# Nanobody design against a Carboxydothermus DUF4194 domain-containing protein

Target sequence: MEELLLIKDYSPKTREEFTRAVNKLLAQNFVIRDLEEDRKDYYFIYQHEKEVRAFLELAGWELVHFAAQRIYQAAGSSDFNKLRLNLVESLVLLILRTLYEEKRRELSLAENPLVTVFDIQERFRELGIKDKPLDKKSLRECLSLFSRYRLIILPDGAQTFPETRIVLLPTLAVVLTDKDLRAYLESLKSGDAEGEADES

Starting nanobody, numbered sequentially along the chain: QVQLQESGGGLVQAGGSLRLSCAASGSISGIFGMGWYRQAPGKQRELVAVINPRNTNYADSVKGRFTISRDNAKNTVYLQMDSLRPEDTAVYYCNAIDIDELLYRYWGQGTQVTVSS

Predicted complex (target, then binder):
């Protein structure tokens, strides 16, 4: 409540920065410090967190701060965590998260890691779920979905050529808990996944 | 932590056979799948075979000649390599995938397989 009064007293410049940051949160769901276009908005939210939180709460949104990954999220009814993923989408997401964590360990101070469609297909083959590669249409749809929700950036678009570039974002570390990922993998071990969102 | 110990490599004539073994030890409860990779000098490491509870999968170049199997009681994976060719010459690496660690890959130190003509 008191924080909303502070917003009323913002200078024109501060109001422009507030509007930009809040509109980005609501439109894109995430503000990612490690992306250049988000950096100013991230630090504005960091400096004005109480005011941003109070405003979002009026609209039914929760402001979530993942400090280790340097991400702010507007959590609400249409965020990524509300999607039900089929088995193929869950496996691709898990592969992307795994690649992200591996690259982060290698680079320690890294920019956002870059991988390729070849890397995804190799990891899928390594899992041995099927004796064929991921279906290209299904993979393209996964890449488009995850790009829309800002888990990845696709400099070459949602293509499936082996050399197609994929930039991995730190949002991959925050959208699924280890418990959720473990539950999916345990279902694969028991064979229960074959009767649910199985591959086509 | 998981430790992988490979054995069974060596020198063999073309057309011959070898059996590789890889024993997993340590914190192995999360191991979902195990497999074999190989790397020839100057080349990229490539998948040879993988086994998990649902399926096995092979590289096209080894289908019909190599067989992967797993003894779950011993947490050991085997690669039976028949009809060996000089192009199969490589260091063979065992790997294991740990679902408790976000599909983290553990690697063995490798075992040399040399196929002479």
């Amino acid at each position: 409540m008191e924080e909303l009064l502070l917003i009323k007293d913002y200078s024109p410049k501060t109001r422009e920065e507030f509007t930009r940051a809040v509109n980005k949160l609501l439109a894109q769901n995430f503000v990612i410090r490690d992306l250049e276009e988000d950096r100013k908005d991230y630090y504005f939210i960091y400096q004005h967190e109480k005011e941003v939180r109070a405003f979002l709460e009026l609209a039914g949104w929760e402001l979530v701060h993942f400090a280790a990954q340097r991400i702010y999220q507007a959590a609400g009814s249409s965020d990524f965590n509300k999607l039900r993923l089929n088995l193929v989408e869950s496996l691709v997401l898990l592969i992307l998260r795994t690649l992200y964590e591996e690259k982060r360990r290698e680079l320690s101070l890294a920019e956002n890691p870059l991988v390729t469609v070849f890397d995804i297909q190799e990891r899928f083959r390594e899992l041995g779920i099927k004796d064929k590669p991921l279906d290209k249409k299904s993979l393209r749809e996964c890449l488009s979905l995850f790009s829309r929700y800002r888990l990845i950036i696709l400099p070459d678009g949602a293509q499936t050529f082996p050399e197609t570039r994929i930039v991995l974002l730190p949002t991959l570390a925050v959208v699924l808990t280890d418990k959720d990922l473990r539950a999916y993998l345990e279902s694969l071990k028991s064979g229960d996944a074959e009767g649910e969102a199985d591959e086509s | 932590q998981v430790q992988l110990q490979e054995s069974g490599g060596g020198l063999v004539q073309a057309g011959g056979s070898l059996r590789l073994s890889c024993a997993a030890s340590g914190s192995i409860s999360g191991i979902f799948g195990m497999g074999w990779y190989r790397q020839a000098p100057g080349k990229q490491r490539e998948l040879v075979a993988v086994i998990n509870p649902r399926n096995t999968n092979y590289a096209d170049s080894v289908k019909g000649r190599f067989t992967i199997s797993r003894d779950n009681a011993k947490n050991t994976v085997y690669l039976q390599m028949d009809s060996l060719r000089p192009e199969d010459t490589a260091v063979y690496y065992c790997n294991a995938i740990d679902i408790d660690e976000l599909l983290y890959r553990y690697w063995g130190q490798g075992t040399q397989v040399t196929v002479s003509s």

All structures and outcomes here were computed, and none rests on a binding measurement.

## 1. Positions 52 and 103

The first step changed N to H at position 52 (CDR2) and L to F at position 103 (CDR3). N52 had hydrogen-bonded to the backbone of target L127 and G128, while L103 lay against target L94 and L127. The modelled interface deteriorated sharply, and the starting design remained the incumbent. No reliable pose emerged, perhaps because a ring was too bulky at one or both sites.

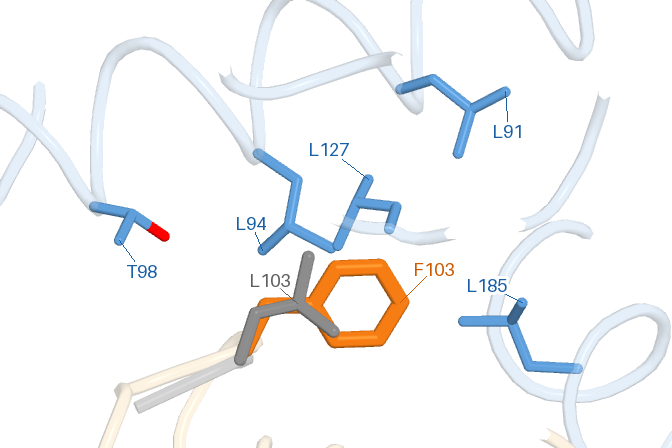
L to F at position 103 near target L94, T98 and L127, with the old side chain gray, the new one orange and target residues blue. In every panel, a dashed line is a polar contact in that particular model; the description keeps to bonds found in a majority of the models.

## 2. Positions 50 and 105

V became I at position 50 (CDR2), and R became K at position 105 (CDR3). V50 had touched target E126; R105 had bridged target E102 and E126 beside the like-charged R123. This variant scored below the incumbent and was dropped. I50 still touched E126, but K105 bridged only E126, and binder N95 lost its hydrogen bond to that residue. Arginine's broad charged head may span the glutamates better than lysine's amine.

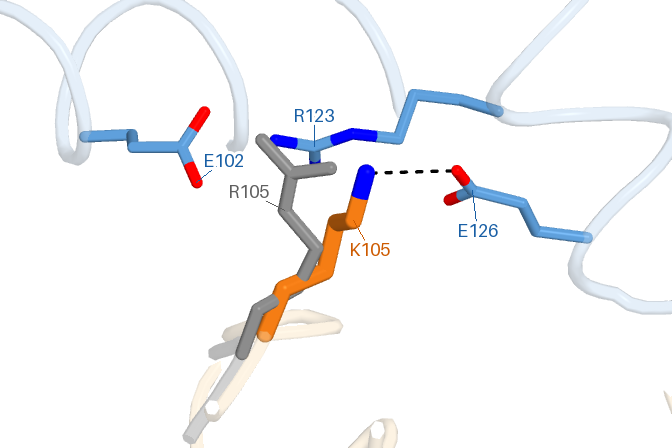
R to K at position 105, with target E102, R123 and E126.

## 3. Positions 32 and 102

The changes were F to M at position 32 (CDR1) and L to Y at position 102 (CDR3). F32 had rested on target L188, and the L102 backbone had hydrogen-bonded to target T98. The prediction came out about level, so the incumbent stayed. M32 added target L127, and Y102 added target L94 while keeping the backbone bond, but the extra packing brought no clear benefit.

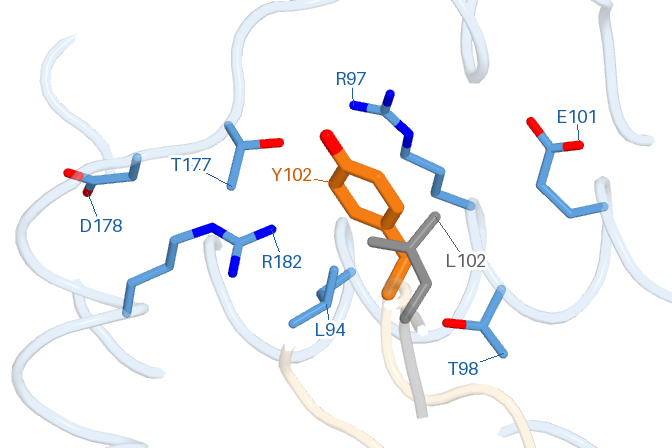
L to Y at position 102, with target L94, R97, T98 and E101.

## 4. Positions 57 and 103

This step paired N to K at position 57 (CDR2) with L to Y at position 103. N57 had bonded to the backbone of target K130, and L103 had contacted target L94 and L127. The pair was computed to be highly unfavorable and was discarded. The binder could not be placed with confidence. Lysine may have been repelled by target R125 and K130, or tyrosine may have fitted poorly among the leucines.

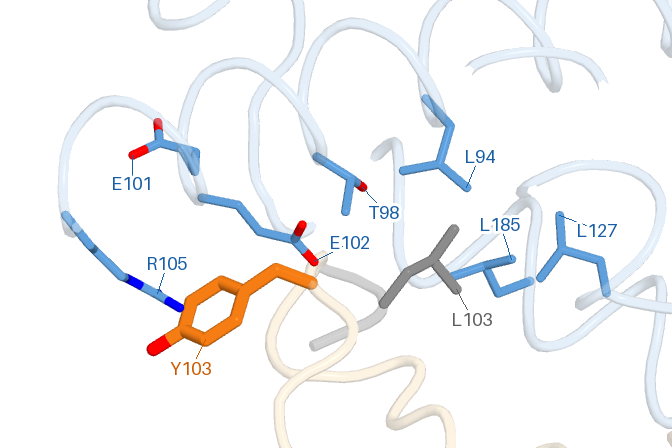
L to Y at position 103, laid onto the earlier pose, with target L94, T98 and L127.

## 5. Positions 32 and 105

F was changed to I at position 32, and R to I at position 105. The old residues had supplied packing on target L188 and salt bridges to target E102 and E126, respectively. The result fell far behind in the prediction and was not kept. Its pose was uncertain. Losing the charge opposite the glutamates was a plausible cause, though I32 could also have contributed.

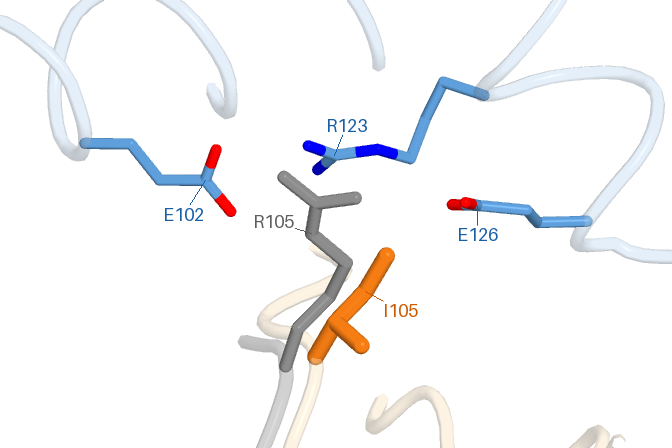
R to I at position 105, with target E102, R123 and E126.

## 6. Positions 52 and 103

Here N became D at position 52, which had bonded to the target backbone at L127 and G128, and L became I at position 103, which had lain against target L94 and L127. The variant scored far below the incumbent and was set aside. No dependable pose was found. Aspartate cannot donate hydrogen bonds to backbone carbonyls as asparagine can, and isoleucine branches nearer the main chain than leucine; either might have mattered.

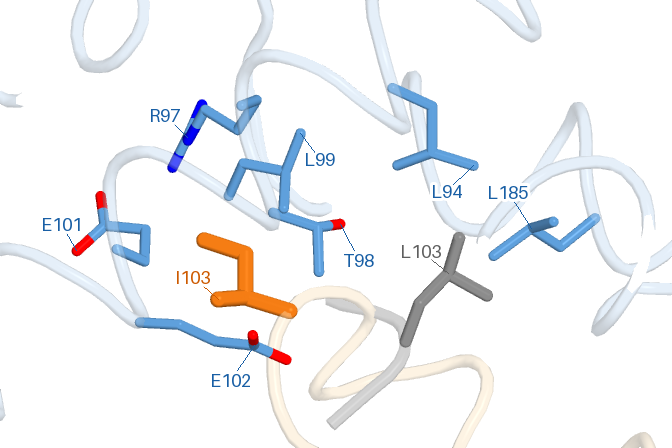
L to I at position 103, laid onto the earlier pose, with target L94, T98 and L185.

## 7. Positions 99 and 100

CDR3 received I to R at position 99 and D to Y at position 100. I99 had packed against target L185 and K189, while D100 sat near the like-charged target E186. The modelled interface deteriorated greatly, leaving the incumbent in place. The complex had no trustworthy arrangement. A charge on a hydrophobic contact beside K189 may have outweighed any relief of the acidic repulsion.

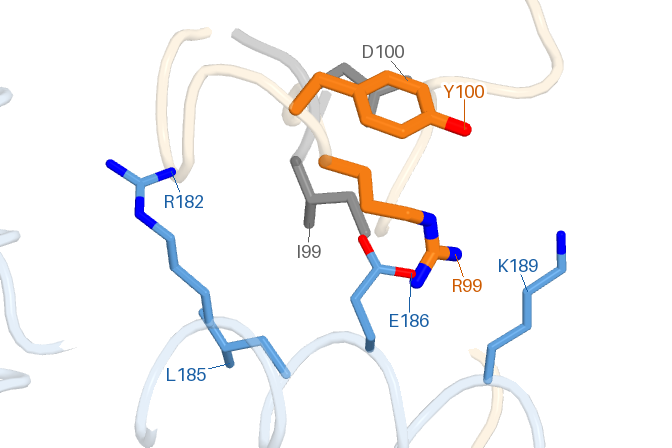
I to R at position 99 and D to Y at position 100, with target R182, L185, E186 and K189.

## 8. Positions 32 and 101

The step combined F to L at position 32 with E to D at position 101 (CDR3). F32 had touched target L188, whereas E101 of the binder had no lasting contact. The modelled interface improved, and this design became the incumbent.

L32 reached target K189 as well as L188, while D101 stayed out of contact. The binder's S29 backbone gained a hydrogen bond to K189, and its L102 and L103 picked up target R97 and I95, respectively. The smaller leucine may have let the loops settle closer, although D101 could have reshaped CDR3.

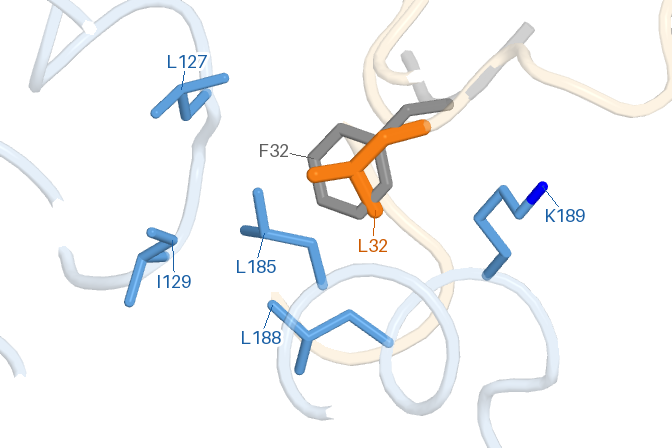
F to L at position 32, with target L127, L188 and K189.

## 9. Positions 29 and 30

In CDR1, S became Q at position 29 and G became Q at position 30. S29 had made a backbone bond to target K189, which G30 only grazed. These changes were computed to be unfavorable and were not retained. Both contacts persisted, and binder N57 gained bonds to the backbone of target R125 and D131. However, binder L103 left target I95 and binder Y104 left target R105, suggesting a small shift at the expense of CDR3.

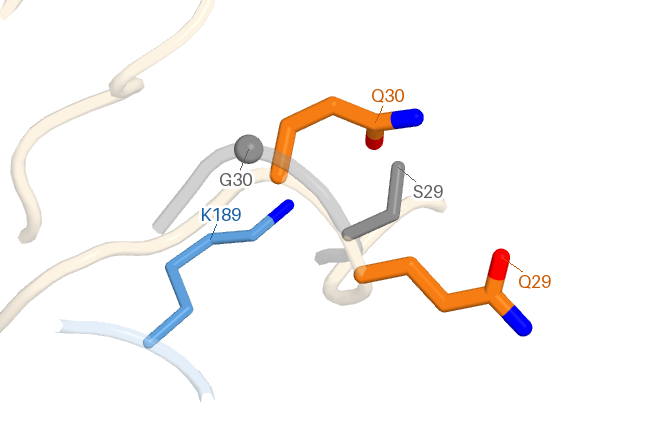
S to Q at position 29 and G to Q at position 30, with target K189.

## 10. Positions 32 and 102

L was changed to I at position 32 and to F at position 102. L32 had lain against target L188 and K189, and L102 against target R97 and E101. The incumbent came out far ahead in the prediction and stayed. I32 lost L188, F102 traded E101 for a backbone bond to target T98, and binder L103 lost target I95. Since tyrosine had been tolerated at 102, isoleucine's shape at 32 was the likelier culprit, though it was not tested alone.

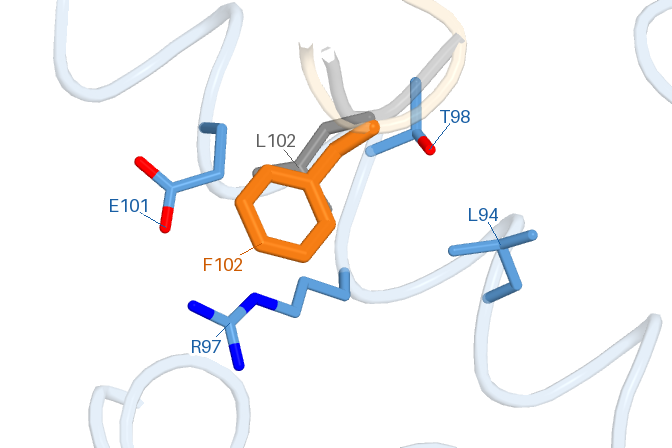
L to F at position 102, with target L94, R97, T98 and E101.

## 11. Positions 31 and 53

The changes were I to K at position 31 (CDR1) and P to Y at position 53 (CDR2). I31 had brushed target K189, while P53 packed against target L188 and K189. The variant scored well below the incumbent and was dropped. K31 made no stable contact and Y53 only skimmed K189. Binder S29 and L32 also lost K189, and binder L102 lost target R97. A like charge or a large ring may have displaced the loops from K189.

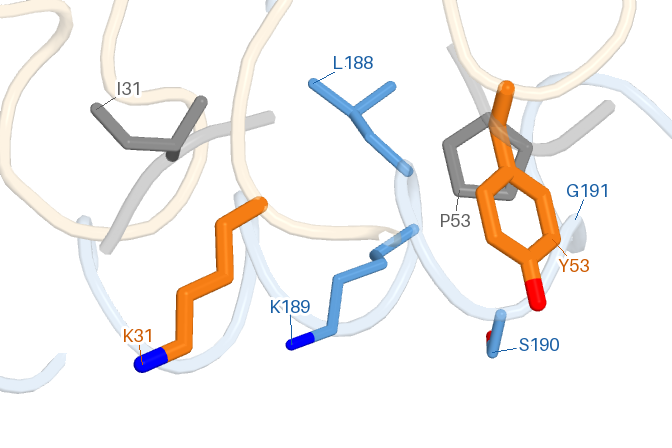
P to Y at position 53 and I to K at position 31, with target L188, K189, S190 and G191.

## 12. Positions 53 and 58

CDR2 received P to T at position 53 and Y to E at position 58. P53 had rested on target L188 and K189, and the Y58 backbone had bonded to target R125. The modelled interface was essentially unchanged in quality, and the incumbent was retained. T53 bonded to the backbone of target L188, K189 and G191 and touched K189 and S190, but E58 lost contact. Binder L32 gained target L127 while binder L103 lost target I95, so gains and losses may have cancelled.

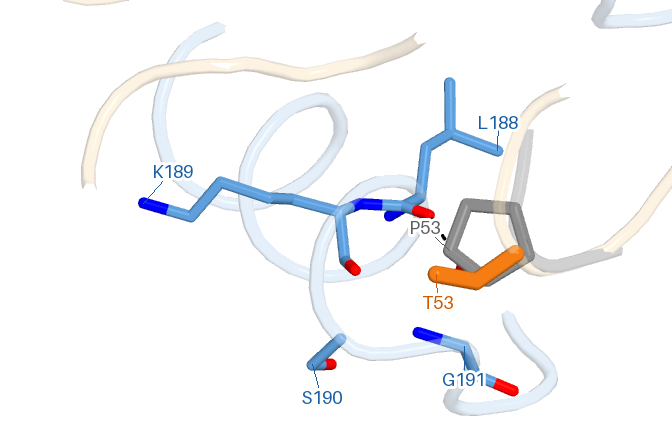
P to T at position 53, with target L188, K189, S190 and G191.

## 13. Positions 54 and 99

R became Y at position 54 (CDR2), and I became D at position 99. R54 had touched target L188, and I99 had covered target L185, E186 and K189. The combination was computed to be strongly unfavorable and was discarded. It yielded no convincing pose. As with arginine earlier, a charge at 99 probably suited L185 poorly, but Y54 may have shared the blame.

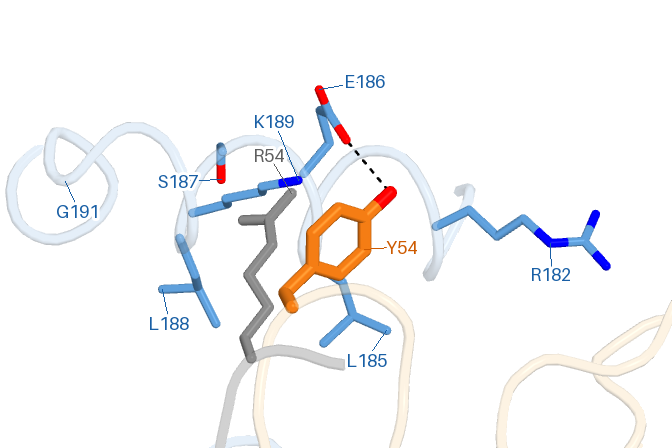
R to Y at position 54, with target S187, L188 and K189.

## 14. Positions 52 and 103

This step made N to D at position 52 and L to H at position 103. N52 had bonded to the backbone of target L127 and G128. In the incumbent, L103 nestled among target L94, I95, T98 and L127, with a backbone bond to target R123. The variant came out far behind in the prediction and was not kept. Its placement was unresolved, possibly because D52 lacked the amide donor or H103 matched the largely hydrophobic pocket poorly.

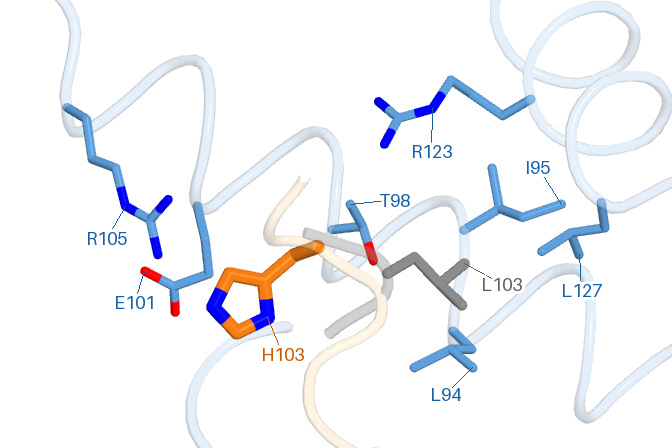
L to H at position 103, laid onto the earlier pose, with target L94, I95, T98 and L127.

## 15. Positions 29 and 57

S was changed to F at position 29, and N to W at position 57. The S29 backbone had bonded to target K189, and N57 to the backbone of target K130. This design scored above the incumbent and replaced it.

F29 kept the backbone bond. W57 exchanged its bond for packing on target R125 and D131, while binder Y104 lost target R105. A broad indole can lie well against an arginine side chain, which may explain the gain, although F29's share was not separated.

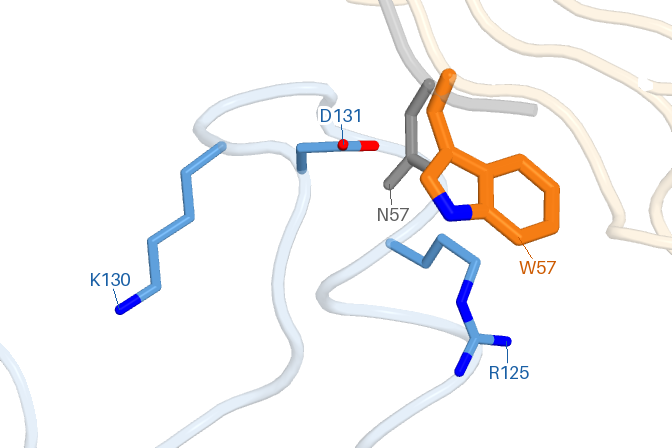
N to W at position 57, with target R125, K130 and D131.

## 16. Positions 57 and 102

The changes were W to N at position 57 and L to T at position 102. W57 had covered target R125 and D131; L102 had touched target R97 and E101, with a backbone bond to T98. The modelled interface deteriorated markedly, and the incumbent stood. N57 regained the K130 backbone bond, while T102 touched R97, T98 and E101 without bonding. Amid other shifts, binder L32 lost target K189 and binder Y37 lost target E122. Both smaller side chains probably buried less surface.

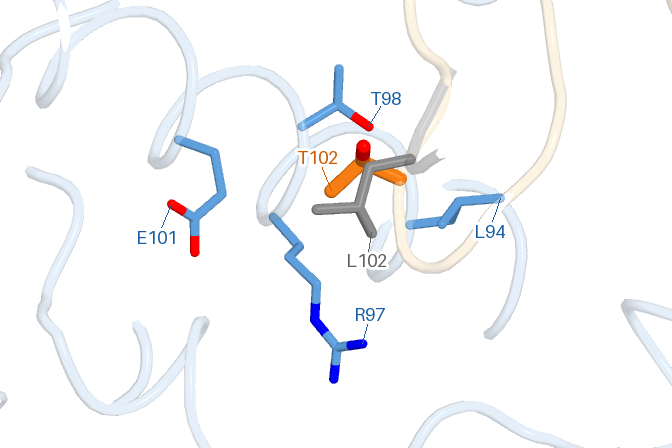
L to T at position 102, with target L94, R97, T98 and E101.

## 17. Positions 52 and 102

N became G at position 52, and L became T at position 102. N52 had held the target backbone at L127 and G128, and L102 had engaged target R97, T98 and E101. The variant scored far below the incumbent and was dropped. The pose shifted, and neither new residue kept a contact. Binder L32 and P53 lost target K189, and binder R54 lost its bond to target S187. Weakening CDR2 and CDR3 together probably loosened the whole arrangement.

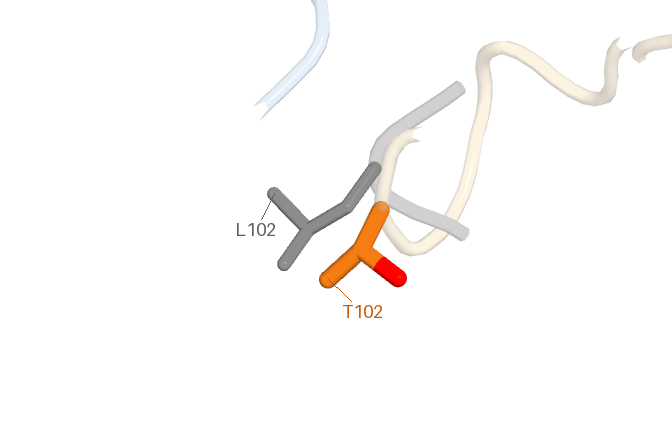
L to T at position 102, with the old binder laid onto the new pose and no target residue close enough to draw.

## The resulting design

The best design came from step 15 and carried F29, L32, W57 and D101 from steps 8 and 15. It came out far ahead of the start in the prediction, with a moderately confident interface.

Final sequence: QVQLQESGGGLVQAGGSLRLSCAASGSIFGILGMGWYRQAPGKQRELVAVINPRNTWYADSVKGRFTISRDNAKNTVYLQMDSLRPEDTAVYYCNAIDIDDLLYRYWGQGTQVTVSS

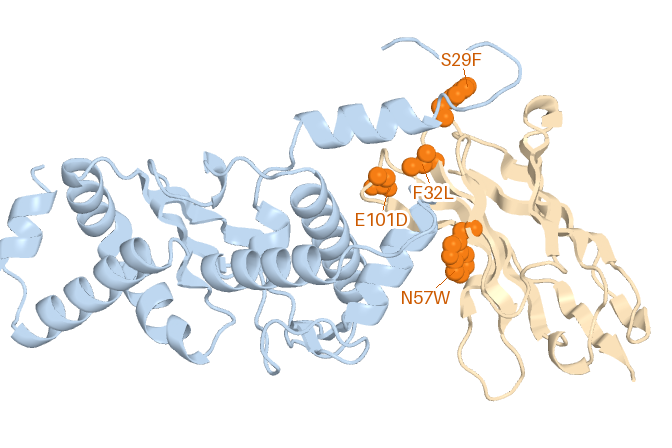
The final complex, with the target pale blue, the binder pale orange and side chains that differ from the start as orange spheres.

## What the target wants

The predictions favored hydrophobic side chains against the target's helices: L103 among target L94, I95, T98 and L127, I99 on target L185, and L32 against target L127, L188 and K189. Binder position 102 appeared to need at least leucine's bulk, and tryptophan at 57 suited target R125 and D131.

They also favored the amide of binder N52 on the target backbone at L127 and G128, and arginine at binder position 105, which finally bridged target E122 and E126. Framework residue Y37 bonded to E126 as well. Binder position 53 accommodated compact proline or threonine.

Designs fared poorly in the predictions when they replaced N52, L103 or R105, or carried a charge at 99, isoleucine at 32, threonine at 102 or tyrosine at 53. Because the changes came in pairs, each of these preferences remains an inference.